Engineer: The binder covers a surface of loops, strands and short helices on 2-dehydro-3-deoxy-phosphogluconate aldolase from Thermoflexus.

The target sequence is: MNGEAVTERSGGILEAMAQVRVIPVATLESEAEARILADALQEAGIPLLEVTFRTAVASEVIRYLRRADPLLRIGAGTILSPEQAEQAVAAGAEFLVSPGWEPELGRWCRERRILLIPGVATPSEVMAAWRQGWEVLKFFPAEAMGGVRTLEALAPVFPQIRFIPTGGIQARNLQDYLRLPNVLACAGTWLADRRLIREGQKEELIRRAREARALAGEMARVP

The starting binder is: MKDYEKYKKELAELYMKYRKANRRYQRSMRKNGRVDRRKLRDYRLILSDFVYVMELLEEAEDSDDEEEREELIEEIIKGLRRIRRRLKRLQ

Predicted starting complex, target first:
């Protein structure tokens, strides 16, 4: 049950996602890279970040960010197992994201009242998640699995489900997703592009984040 | 840039194969009451590969450097092959 109140640790995360409507997804190789990105997001007014668990330093990066930028709401992405989930929570992650439906992980998180946003891409997966009490789901890989058209088709069938489309989201298609009634927020890597971070291009990161924030703001008028 | 659409189509095809295999695995696990740790690890690795390939596609579509795009496409092809190979082992 990820749509209900979770522990005090995760309180307000879903509300923040609904207000901000964009979630940068970053694969970070060091605390220095994390600093560049976090500074850019702070300047652009985006208080949400998903750090993928695809590097050996993911926990270290999350721990650093929790201390260095306490207002930044940090989740851990690409969580594939309870062991990774435990590491992420211990580092201070406030929510977990998995790219798919993994029952052992789901049970582990539910037993501990940890906010998990599991991945789905098909109606059967959505139904399975809904039947087990998940009402906020990552739609991944969004652009490969029909994108906006798929989510449009799902809206009347699953009116209680809110999706976070991920995979192929960029500034040019962001609003197409955000105007859908069943989209909570969009997640994507273009706001945390690895080349820009590696090259220290903080100003371009700020520009992209501000653009995404402005585009999302145009869509915030829909209840 | 039709090349990116063909990779997205292949990724979708592989996702449906993953779905079918995973559903069969889940049904078998429920029936036998046992977790096949080797298959579980492989399903997790496939999910990780999907994330990786999708990120490469995003980077390639966003890049304005032709040499970088060509390198990313090579890695996308390798990633798709790895997903297909891992799925064959689960059959």
């Amino acid at each position: 049950m990820n749509g209900e109140a979770v522990t005090e640790r995760s309180g307000g995360i879903l509300e923040a996602m609904a207000q901000v409507r964009v979630i940068p997804v970053a694969t970070l190789e060091s605390e220095a890279e994390a600093r560049i990105l976090a500074d850019a997001l702070q300047e652009a007014g985006i208080p949400l970040l998903e750090v993928t668990f695809r590097t050996a330093v993911a926990s270290e990066v999350i721990r650093y960010l929790r201390r260095a930028d306490p207002l930044l709401r940090i989740g851990a992405g690409t969580i594939l197992s309870p062991e990774q989930a435990e590491q992420a929570v211990a580092a201070g992650a406030e929510f977990l994201v998995s790219p798919g439906w993994e029952p052992e992980l789901g049970r582990w998180c539910r037993e501990r009242r940890i906010l998990l946003i599991p991945g789905v891409a098909t109606p059967s997966e959505v139904m399975a998640a809904w039947r087990q009490g998940w009402e906020v789901l990552k739609f991944f890989p969004a652009e490969a699995m029909g994108g906006v058209r798929t989510l449009e088709a799902l809206a009347p069938v699953f009116p209680q489900i809110r999706f976070i489309p991920t995979g192929g989201i960029q500034a040019r298609n962001l609003q197409d997703y955000l105007r859908l009634p069943n989209v909570l927020a969009c997640a994507g890597t273009w706001l945390a592009d690895r080349r820009l971070i590696r090259e220290g291009q903080k100003e371009e990161l700020i520009r992209r984040a501000r653009e995404a924030r402005a585009l999302a703001g145009e869509m915030a008028r829909v209840p | 840039m039709k090349d990116y659409e063909k990779y997205k189509k292949e990724l979708a095809e592989l996702y449906m194969k993953y779905r079918k295999a995973n559903r069969r695995y889940q049904r078998s696990m429920r029936k036998n009451g046992r977790v096949d740790r080797r298959k579980l690890r492989d399903y997790r690795l496939i999910l990780s590969d999907f994330v990786y390939v999708m990120e490469l596609l995003e980077e390639a579509e966003d890049s304005d450097d032709e040499e970088e795009r060509e390198e990313l496409i090579e890695e996308i092809i390798k990633g798709l092959r790895r997903i297909r190979r891992r799925l064959k082992r689960l059959q």

What lies against that surface?

Analyst: Mainly the binder's first two helices, spanning a hydrophobic patch around the target's P99, F140 and P141, with charged residues on either side. Every structure and binding outcome here is computed, not measured.

Engineer: Taking edits as the binder's and their partners as the target's, how does R44H/E61A/D62N fare? R44 pairs with E102 and E104, E61 grazes Q170, and D62 pairs with R208.

Analyst: This mutant is expected to be a much weaker binder. H44 keeps a hydrogen bond to L80's backbone, but the salt bridges at both ends of helix 2 vanish, a likely cause.

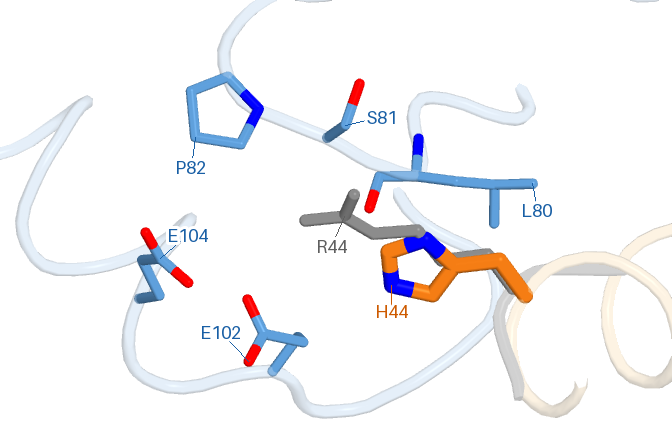
R44H beside target L80, E102 and E104, with the old side chain gray, the new one orange and the target blue. Here and below, any dashes link polar atoms that lie close in one sampled model; some don't hold up in repeat predictions, and the text doesn't count them.

Engineer: And K8P/S63N/E68R? K8 rests against E143 and A144, S63 has no steady partner, and E68 brushes R195.

Analyst: The set is predicted to be strongly deleterious. P8 only skims A144, and R68 sits near R198. Proline may distort helix 1, and the arginines may repel each other.

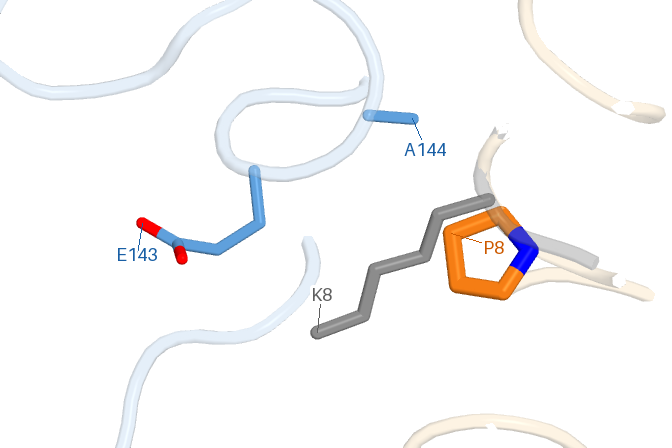
K8P with target E143 and A144.

Engineer: What about K8V/F50W/D64E? Besides K8's contacts, F50 lightly touches F140, and D64 grazes R195.

Analyst: A weaker binder is expected. W50 meets F140 and P141, but V8 loses E143, and the binder's L11 leaves P141 and A144. The larger ring may crowd helix 1.

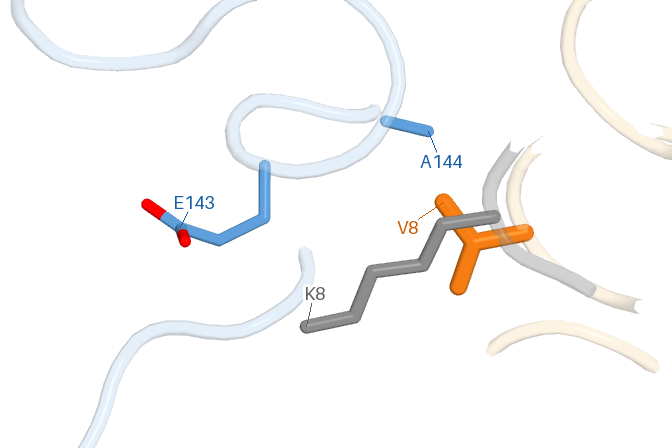
K8V with target E143 and A144.

Engineer: Consider Y15F/E55F/E58D. Y15 hydrogen-bonds to E125, E55 pairs with R54, and E58 hydrogen-bonds to T189 and G168's backbone.

Analyst: Together they are predicted to be highly deleterious. F55 reaches V25, but the bonds to E125, R54 and T189 from these positions disappear. Their combined loss may outweigh the hydrophobic gain.

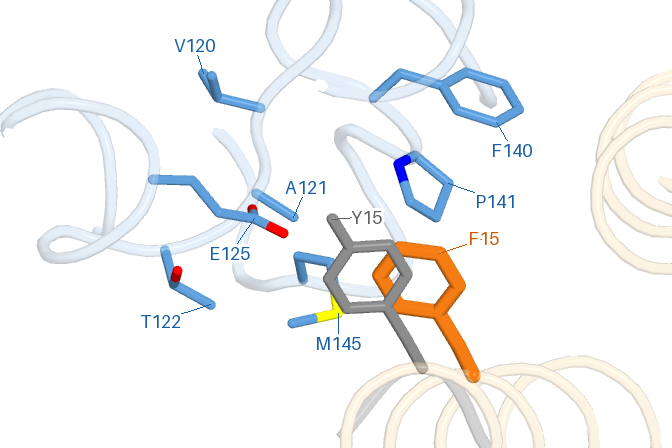
Y15F with target A121, E125, P141 and M145.

Engineer: How about L11R/L40A/D65T? L11 lies against P141 and A144, L40 brushes E102 and E104, and D65 makes no steady contact.

Analyst: Expect a far weaker binder, with no reliable placement on the target. Arginine plausibly suits L11's nonpolar site poorly, though no contacts are available to confirm that.

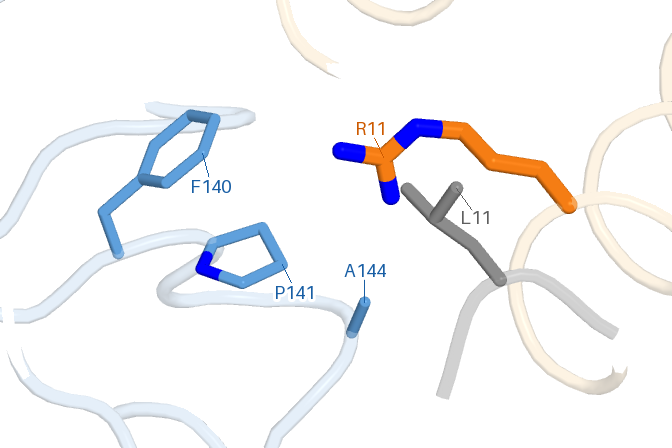
L11R with target F140, P141 and A144.

Engineer: Take Y15F/F50D/E58Q, changing the E125 partner, the ring near F140 and the T189 partner.

Analyst: This is predicted to be very deleterious. Q58 bonds to the backbone of G168 and I169, but F15 lacks the hydroxyl for E125. D50 also puts a charge beside F140, probably at a cost.

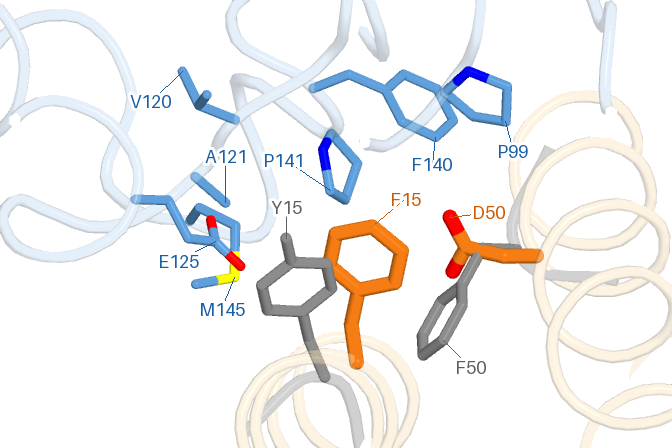
Y15F and F50D with target E125, F140 and P141.

Engineer: What happens with L47I/M54F/E55Y? L47 covers L80, P99 and G100, M54 covers F140, P141 and G167, and E55 pairs with R54.

Analyst: The mutant is expected to bind much more weakly. I47 retains only P99, and Y55 only T189. F54 keeps methionine's partners, but the binder's K8 and L11 lose contacts, so its rigid ring may push helix 1 aside.

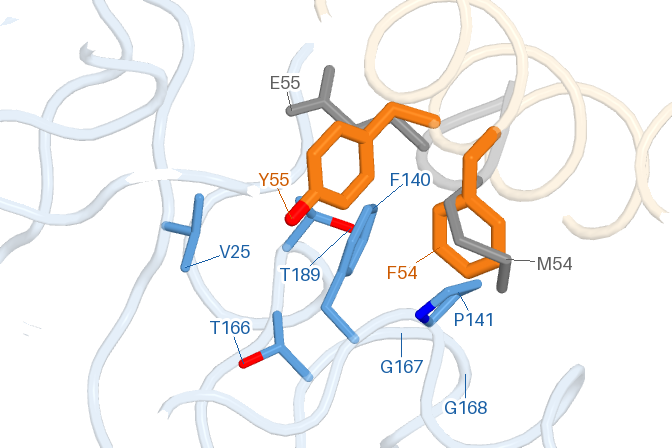
M54F and E55Y with target F140, P141, G167 and T189.

Engineer: And R19Y/Q26D/S48V? R19 bonds to T122 and E125, Q26 touches P103, and S48 skims R54 and L80.

Analyst: These edits are predicted to be beneficial, and the mutant becomes the parent sequence. Y19 lies against S124 and E125, D26 lets go of P103, and V48 remains peripheral. Tyrosine's broad face may help, but the contacts don't clearly explain the gain.

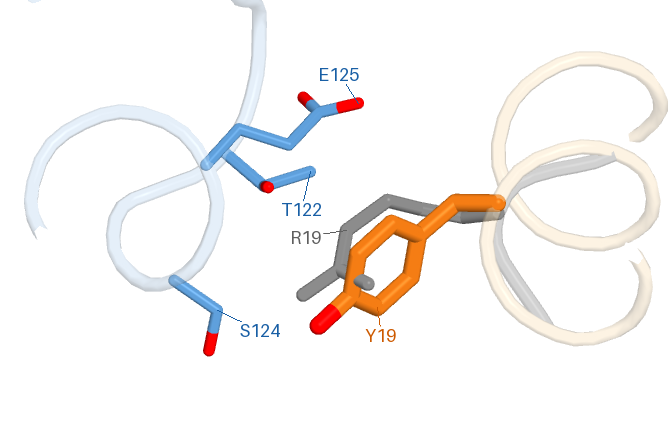
R19Y with target T122, S124 and E125.

Engineer: On that parent sequence, what does M54F/E58D/E68Y do? M54 sits on the hydrophobic patch, E58 bonds to G168 and T189, and E68 now pairs with R195.

Analyst: It is expected to make a much weaker binder. F54 adds A144 and G168, but D58 loses T189, and Y68 touches R195 without a salt bridge. The extra packing apparently cannot compensate.

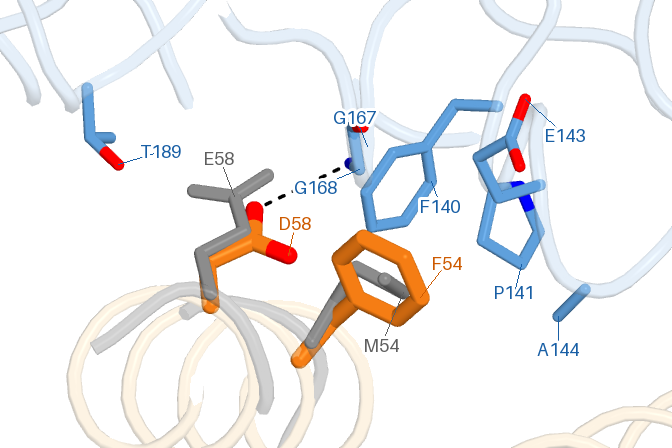
M54F and E58D with target F140, A144, G168 and T189.

Engineer: What of D26Q/Y52E/E55Y/E58D? D26 and Y52 lack steady partners, E55 meets R54 and T189, and E58 bonds to G168 and T189.

Analyst: A stronger binder is expected, so this becomes the parent sequence. Q26 regains P103, E52 brushes R54, and D58 keeps the G168 bond. Y55 nestles among V25, F140, T166 and T189, a plausible source of the gain. Both E55Y and E58D appear in earlier losing mutants, so context seems to matter.

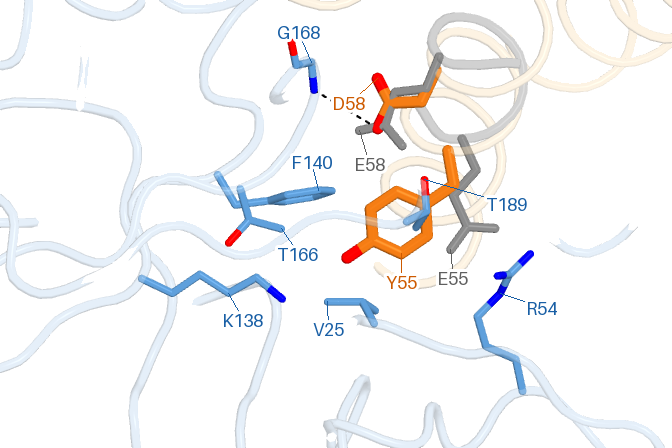
E55Y and E58D with target V25, F140, T166, G168 and T189.

Engineer: How does Y15F/Y55D/E59D compare? Y15 bonds to E125, Y55 occupies that hollow, and E59 pairs with R194.

Analyst: It is predicted to be deleterious. D55 pairs with R54 but vacates the hollow, F15 loses T122 and E125, and D59 trades R194 for proximity to the like-charged D193. Any of these could contribute.

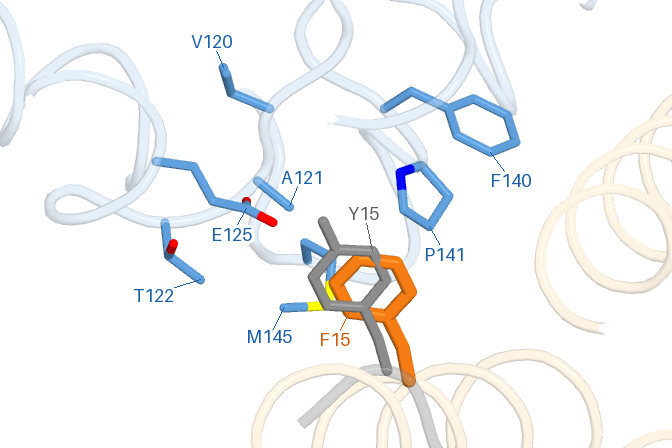
Y15F with target T122, E125, P141 and M145.

Engineer: Consider M16L/L47R/V51I/E68V. M16 touches T122, L47 and V51 share P99, V51 also meets R54 and F140, and E68 pairs with R195.

Analyst: The prediction is strongly deleterious, and the binder finds no dependable position. Burying R47's charge near the target's L80 and P99 is one possible cause.

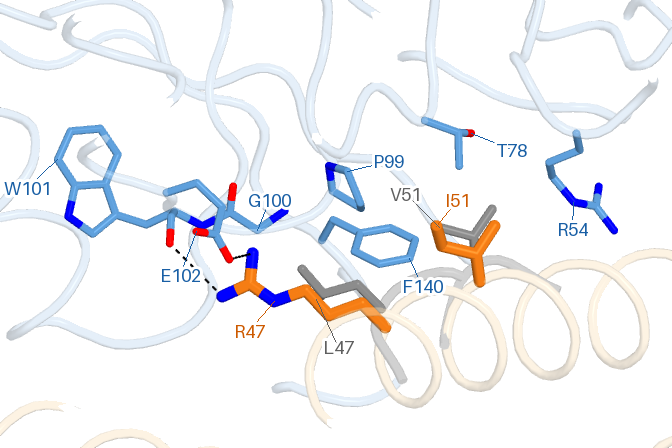
L47R and V51I with target R54, P99, G100 and F140.

Engineer: And L11A/Y19L/R23Q/Y55S? L11 covers P141 and A144, Y19 covers S124 and E125, R23 has no steady partner, and Y55 fills its hollow.

Analyst: This mutant is expected to be a weaker binder. A11 loses contact, while L19, Q23 and S55 merely graze the target. The smaller side chains probably leave too much surface uncovered.

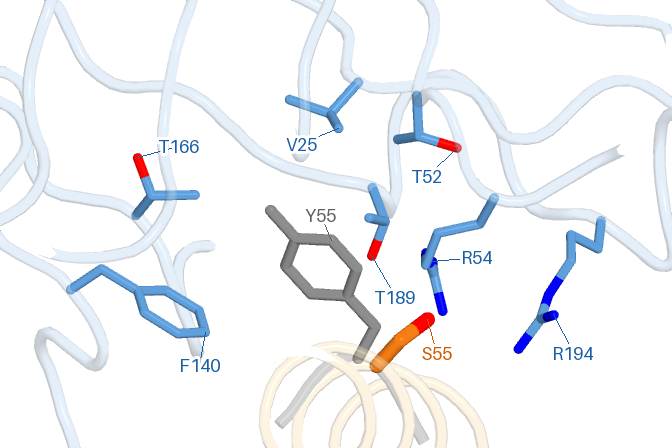
Y55S with target V25, F140, T166 and T189.

Engineer: What about V48G/M54F/E68Y? V48 skims T78 and L80, M54 meets F140, P141 and G167, and E68 pairs with R195.

Analyst: A far weaker binder is expected. F54 swaps G167 for A144, the binder's K8 and L11 lose contacts, and position 68's salt bridge goes. Crowding may contribute, and glycine may loosen helix 2.

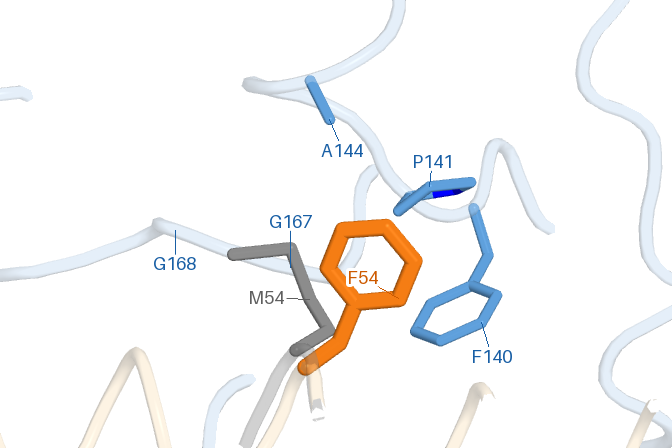
M54F with target F140, P141, A144 and G167.

Engineer: Take Y15F/Y19L/E68Y. Both tyrosines touch E125, and E68 pairs with R195.

Analyst: The combination is predicted to be deleterious. F15 and L19 both settle against M145 and leave E125, while Y68 cannot form the salt bridge. Hydrophobic contact seems a poor substitute for these polar ones.

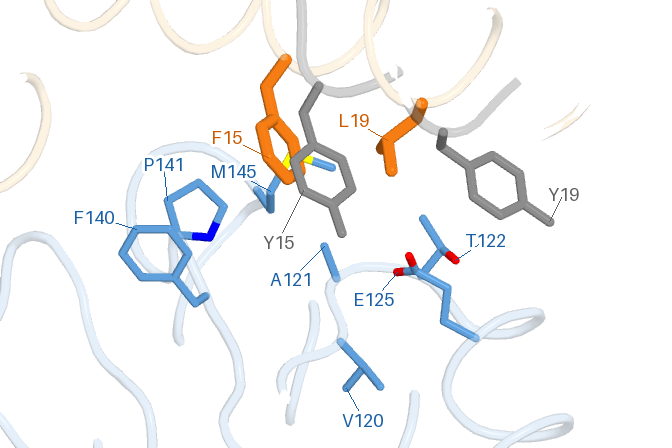
Y15F and Y19L with target T122, E125 and M145.

Engineer: How does Y15F/L47I/V51A fare? Y15 bonds to E125, L47 spans L80, P99 and G100, and V51 meets R54, P99 and F140.

Analyst: It is expected to be a much weaker binder, without a trustworthy docked position. Removing the hydroxyl while reshaping the central hydrophobic contact may take away too much support.

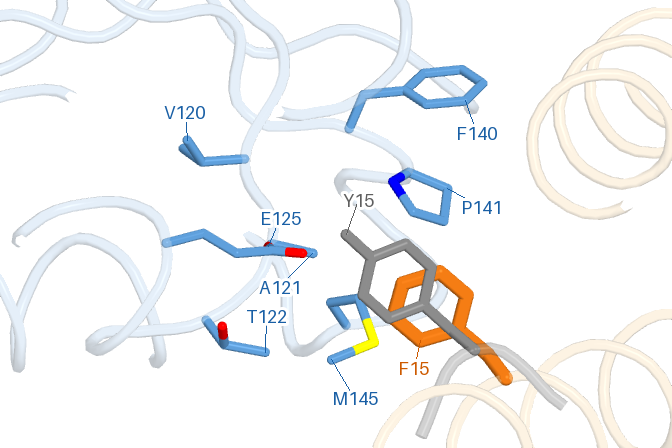
Y15F with target A121, E125, P141 and M145.

Engineer: Which design comes out best overall?

Analyst: The one carrying R19Y/S48V/Y52E/E55Y/E58D, with Q26 restored. It is expected to be a stronger binder than the start, and its interface is confidently predicted.

Its sequence is: MKDYEKYKKELAELYMKYYKANRRYQRSMRKNGRVDRRKLRDYRLILVDFVEVMYLLDEAEDSDDEEEREELIEEIIKGLRRIRRRLKRLQ

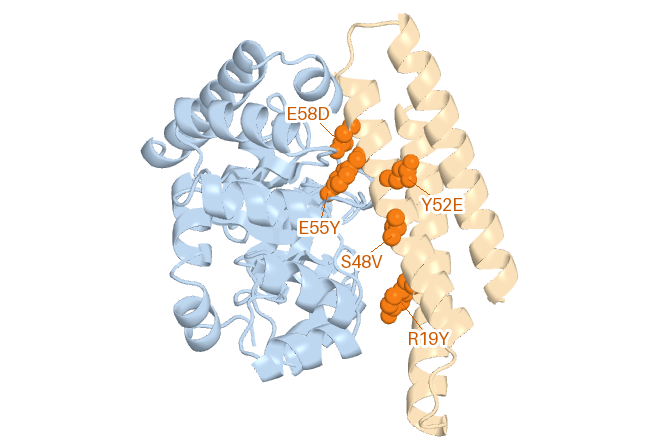
The final complex, with the target pale blue, the binder pale orange and side chains that differ from the start as orange spheres.

Engineer: What does this target want from a binder?

Analyst: No edit is tested alone, so individual preferences are inferred. The predictions favor a hydrophobic center of binder L11, L47, V51 and M54 over the target's P99, F140 and P141. They favor tyrosines at binder position 15, bonding to E125; at 19, against S124 and E125; and at 55, between V25, F140, T166 and T189, with binder D58 bonding to G168's backbone.

At the edges, they favor binder R44 facing the target's E102 and E104, and acidic residues at binder positions 59, 62, 65 and 68 facing R194, R208 and R195. They disfavor charges or smaller side chains in the hydrophobic center, phenylalanine at binder positions 15 and 54, proline or glycine within the contacting helices, and loss of those outer salt bridges.